A helix lined with charged side chains is an awkward surface to recognize, because a binder must compensate for the water it strips from each charge. The site on this tail assembly chaperone posed that problem, mixing acidic and basic groups with a few leucines along a helix and the adjoining loop.

Target sequence: MNADKFNRVIEEQLDRSSNVLLKKSTEYATDTDRLHNFKVAAALQGCDAKKALQGMMAKHTVSIYDMCNSNDIFGEEMWNEKITDHINYLLLLQAVVTEEREKMQEDPTATALESAVAYAE

Starting nanobody: QVQLQESGGGLVQAGDSLRLSCAASGRTSSIETMGWFRQAPGKEREFVAASSIITKYADSVKGRFTISRNNAKNTVYLQMNSLKPEDTAVYYCVASDRILLFLAYYPDKYEYWGQGTQVTVSS

All structures and binding effects described here were computed rather than measured. Numbering runs sequentially along each chain, not by an antibody scheme.

The nanobody's CDR3 loop lay along the target from Arg8 to Lys23, while CDR1 and CDR2 touched target Lys23 and Leu22, respectively. Each variant was made from, and compared with, the best design so far, called the baseline. Substituted residues always belong to the binder, and their contact partners to the target.

## Variant 1

L101I, F102L and Y106F altered CDR3. Leu101 and Phe102 had made backbone hydrogen bonds to Asp15, with Phe102 also resting against Glu11, Leu14 and Asp15. Tyr106 had leaned on Arg8 and hydrogen-bonded to Glu11. Predicted affinity sank far below the baseline. No reliable binding geometry emerged, and no single substitution could be blamed.

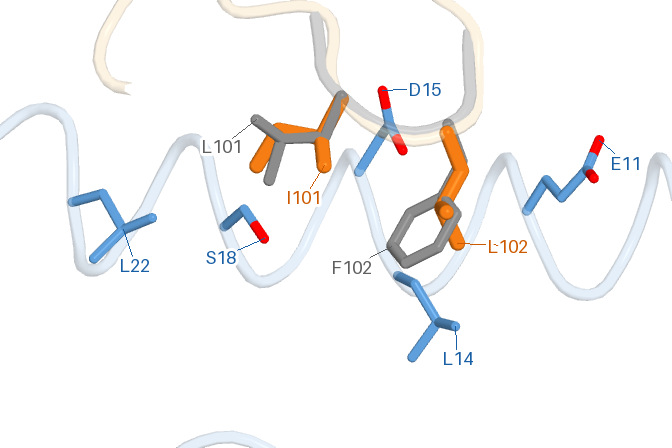
F102L and L101I (old side chains gray, new ones orange) near target Glu11, Leu14, Asp15, Ser18 and Leu22 (blue). In every panel, a dashed line is a polar contact in that particular model; the discussion ignores those that don't recur across predictions.

## Variant 2

R98Q, L100R and Y105R replaced lightly engaged residues: Arg98 had grazed Asp15 and Asn19, Leu100 had grazed Asp15, and Tyr105 had no steady partner. Checked in silico, the set looked like an upgrade and became the baseline.

Gln98 lay against Asn19 and hydrogen-bonded to Lys23, Arg105 formed a salt bridge with Glu11, and Arg100 stayed peripheral. Binder Asp97 gained a backbone hydrogen bond to Lys23. The added polar pairings plausibly helped, though their contributions were not separated.

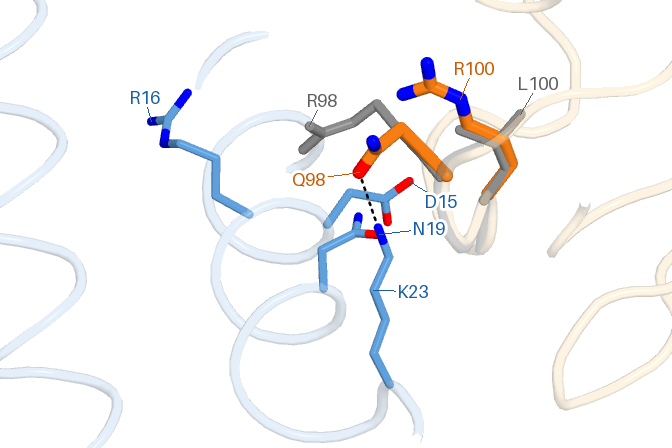
R98Q and L100R near target Asp15, Arg16, Asn19 and Lys23.

## Variant 3

I99W enlarged a residue nestled against Ser18, Asn19, Leu22 and Lys23, with a backbone hydrogen bond to Asn19. It yielded a looser predicted binder. Tryptophan kept all but the Ser18 contact, while binder Ile53 lost Leu22 and binder Leu103 lost its backbone bond to Asp15. The bulky indole may have unseated these other contacts.

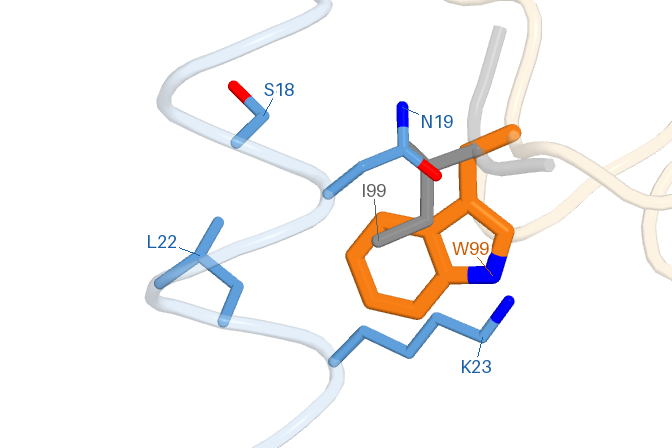
I99W beside target Ser18, Asn19, Leu22 and Lys23.

## Variant 4

Q98K, F102W and Y106D changed the glutamine at Asn19 and Lys23, the ring over Glu11, Leu14 and Asp15, and the tyrosine at Arg8 and Glu11. Computed affinity fell far below the baseline, leaving no trustworthy pose. Crowding at 102 or an acid near Glu11 could have contributed.

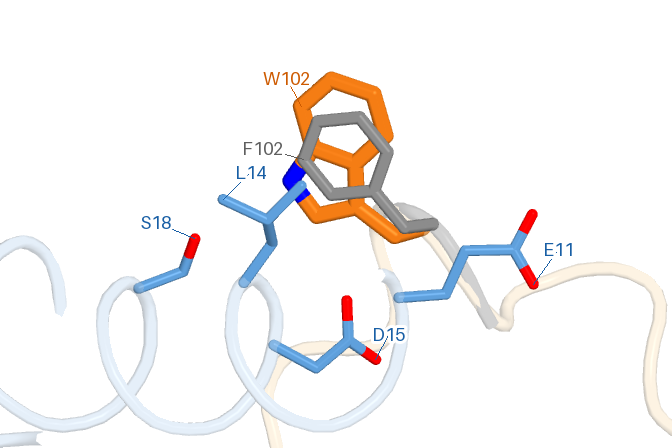
F102W beside target Glu11, Leu14, Asp15 and Ser18.

## Variant 5

I99S, R100E and L101W affected Ile99's packing from Ser18 to Lys23, Arg100's glancing contact with Asp15, and a leucine backbone-bonded to Asp15. In silico, this looked like a severe downgrade. The complex could not be modelled confidently, although serine would offer much less nonpolar surface and glutamate might repel Asp15.

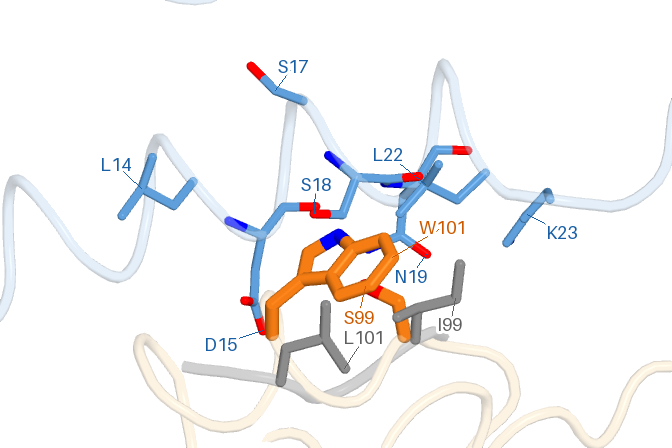
L101W and I99S, overlaid on the earlier design's pose, along target Leu14, Asp15, Ser18, Asn19, Leu22 and Lys23.

## Variant 6

R100H replaced the arginine that merely brushed Asp15. It yielded a binder predicted to be about equivalent to the baseline and was not retained. Histidine touched Asp15 just as lightly, suggesting that positive charge mattered little here. Binder Leu101 gained contact with Ser18, while binder Tyr106 lost its hydrogen bond to Glu11.

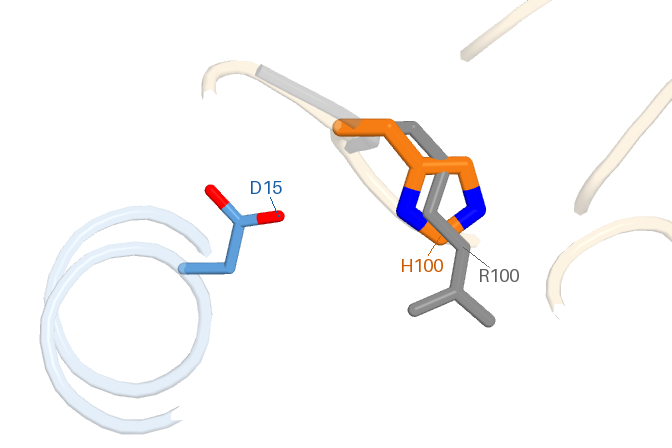
R100H near target Asp15.

## Variant 7

Q98E, R100S and F102H changed the partner of Asn19 and Lys23, the arginine skirting Asp15, and the ring covering Glu11, Leu14 and Asp15. Expected affinity dropped below the baseline.

Yet Glu98 made a salt bridge with Lys23 and a hydrogen bond to Asn19, His102 added a hydrogen bond to Asp15, and Ser100 remained marginal. These bonds may not have repaid the cost of desolvating polar groups and losing phenylalanine's packing against Asp15.

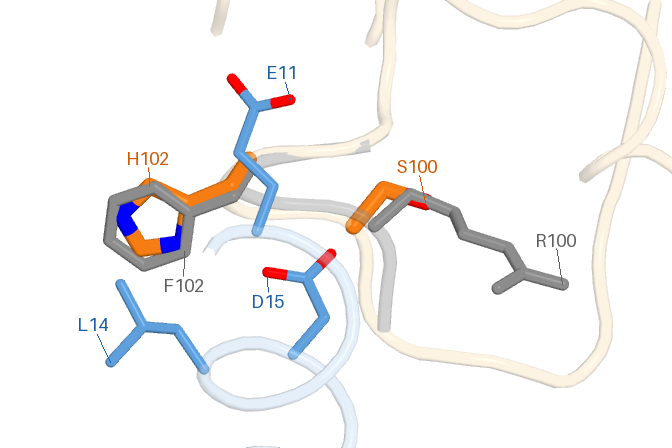
F102H and R100S near target Glu11, Leu14 and Asp15.

## Variant 8

L103Y replaced a leucine that sat against Glu11, Glu12 and Asp15 and made a backbone hydrogen bond to Asp15. By computation, it looked like a major downgrade. No dependable pose remained, possibly because the long, rigid ring could not fit so close to the helix.

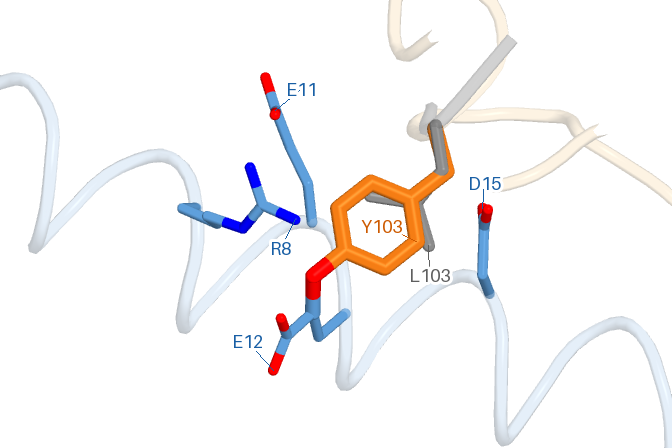
L103Y beside target Arg8, Glu11, Glu12 and Asp15.

## Variant 9

F102I, Y106A and K109Q removed the rings lying on Leu14 and Arg8, both also touching Glu11, and a lysine salt-bridged to Glu12. They yielded a far looser predicted binder whose placement was uncertain. Losing aromatic surface and a charge pair together was a plausible cause.

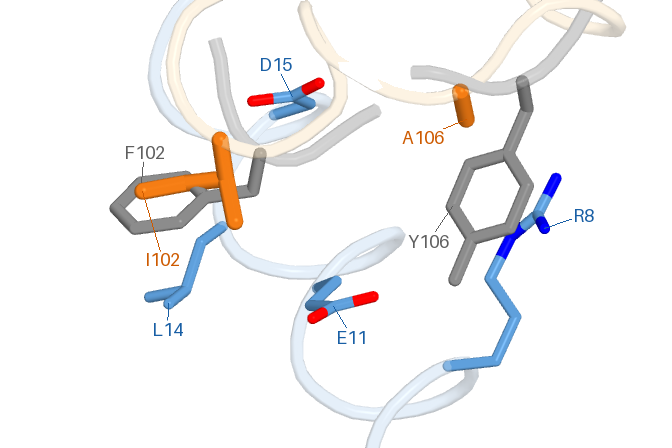
F102I and Y106A near target Arg8, Glu11, Leu14 and Asp15.

## Variant 10

K109N changed only the lysine, which paired with Glu12 but also lay near the like-charged Arg8. Modelled affinity sank below the baseline. Asparagine only skimmed Arg8 and no longer reached Glu12, suggesting that the salt bridge had outweighed the repulsion.

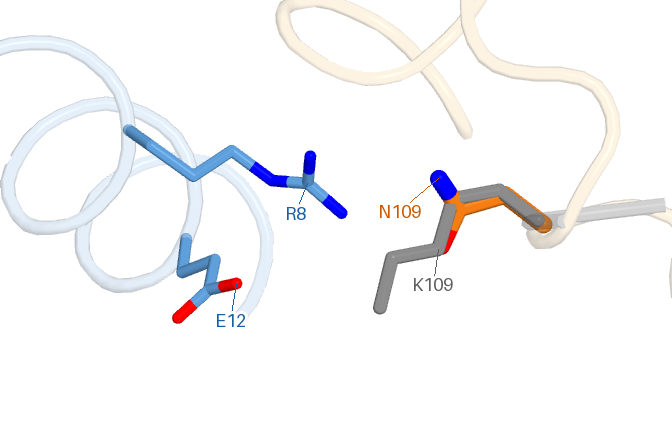
K109N near target Arg8 and Glu12.

## Variant 11

K109H replaced the same partner of Glu12 with an imidazole. Checked in silico, it looked like a steep downgrade, with no credible binding geometry. Shorter and mostly neutral, histidine probably could not sustain the salt bridge, though the contacts did not explain why it fared worse than asparagine.

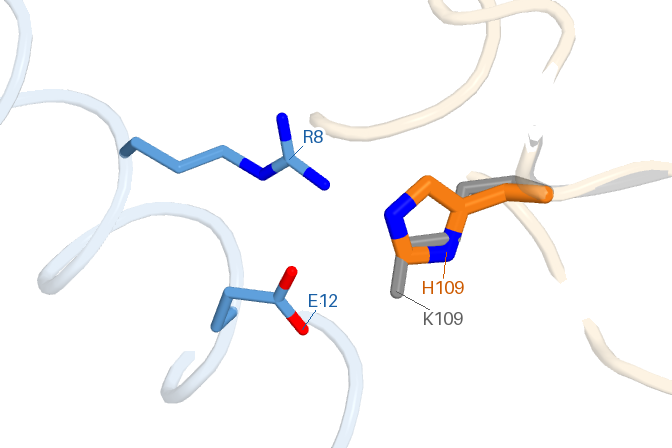
K109H, overlaid on the earlier design's pose, near target Arg8 and Glu12.

## Variant 12

L103T put a small hydroxyl-bearing residue where leucine had lain against Glu11, Glu12 and Asp15. It yielded a tighter predicted binder and was carried forward.

Threonine preserved that packing and the backbone bond while adding another hydrogen bond to Asp15. Binder Lys109 also settled against Glu12. Amid carboxylates, a compact hydrogen-bond donor probably fitted better than pure hydrocarbon.

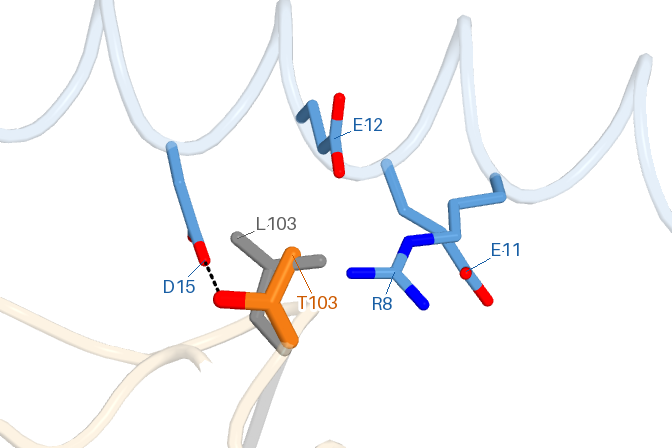
L103T beside target Arg8, Glu11, Glu12 and Asp15.

## Variant 13

I53L, I54T and L101Q spanned CDR2 and CDR3. Ile53 had touched Leu22, Ile54 had no lasting contact, and Leu101 had bonded to Asp15 through its backbone. Predicted affinity rose above the baseline, and all three substitutions were kept.

The new residues reproduced the old contacts, while binder Thr103 lost its packing against Asp15 but kept its hydrogen bonds. The contacts did not explain the gain.

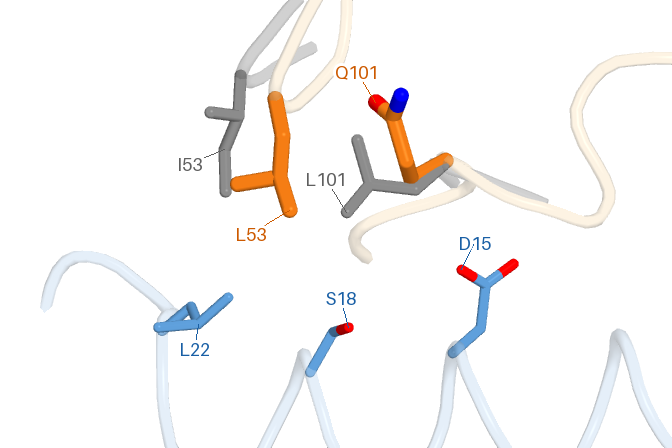
L101Q and I53L near target Asp15, Ser18 and Leu22.

## Variant 14

R100P placed proline where arginine scarcely met Asp15. In silico, it looked like a downgrade. Proline was equally peripheral, and binder Thr103 regained its Asp15 packing, but binder Asp97, Gln98 and Ile99 lost contacts with Lys23, Asn19 and Ser18, respectively. Proline's constrained backbone probably distorted the preceding stretch of loop.

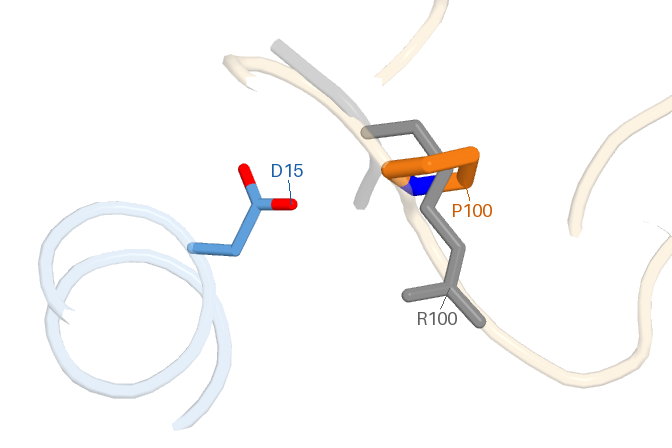
R100P near target Asp15.

## Variant 15

Q98H, Y106D and K109Y replaced the glutamine against Asn19, the tyrosine at Arg8 and Glu11, and the lysine paired with Glu12. They yielded a much looser predicted binder with no reliable pose. Losing the salt bridge was a likely contributor, given the single substitutions at 109.

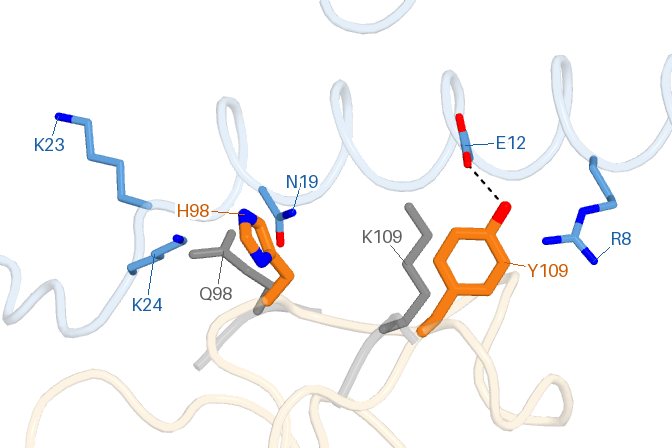
K109Y and Q98H near target Arg8, Glu12, Asn19, Lys23 and Lys24.

## Variant 16

E32Q, F102M and T103R changed the CDR1 residue against Lys23, the ring over Glu11, Leu14 and Asp15, and the threonine bonded to Asp15. Computed affinity fell far below the baseline.

Gln32 added a hydrogen bond to the Lys24 backbone, and Met102 kept phenylalanine's contacts. Arg103 formed salt bridges with Glu11 and Glu12 but lacked threonine's extra Asp15 bond and pressed against Arg8. Binder Tyr106 lost Arg8 and Glu11, and binder Asp108 lost its salt bridge with Arg8. The large cation may have disrupted more than it added, although it was never tried alone.

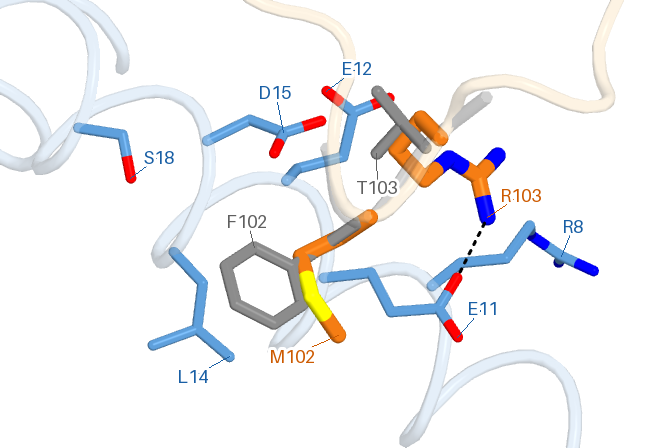
T103R and F102M near target Arg8, Glu11, Glu12, Leu14, Asp15 and Ser18.

## What the site favored

The best design was variant 13, carrying I53L, I54T, R98Q, L100R, L101Q, L103T and Y105R. It was predicted to bind far better than the starting nanobody, with a confidently modelled interface.

Final sequence: QVQLQESGGGLVQAGDSLRLSCAASGRTSSIETMGWFRQAPGKEREFVAASSLTTKYADSVKGRFTISRNNAKNTVYLQMNSLKPEDTAVYYCVASDQIRQFTARYPDKYEYWGQGTQVTVSS

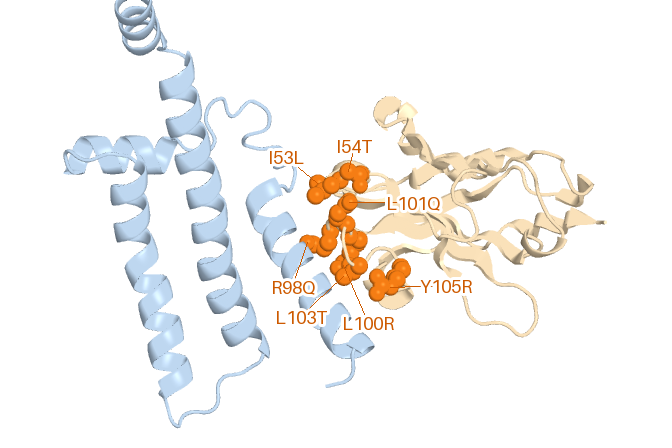
The final complex, with the target pale blue, the binder pale orange and side chains differing from the start as orange spheres.

The predictions favored a CDR3 backbone that held target Asp15 through positions 101 to 103, reinforced by a small hydroxyl side chain at 103. Nonpolar packing came from binder Phe102 at Leu14 and from aliphatic Ile99 and Leu53 at Leu22. Complementary charges paired binder Arg105 with Glu11, Asp108 with Arg8 and Lys109 with Glu12, while binder Tyr106 spanned Arg8 and Glu11 and neutral Gln98 met Asn19. Support for the choices at 53, 98, 102, 105 and 106 came only from combined substitutions, and Asp108 was never varied.

The predictions disfavored bulky aromatics at 99 or 103, proline at 100, replacement of Lys109, and every combination that altered Phe102 or Tyr106. They favored new polar bonds chiefly where the existing packing and charge pairs survived.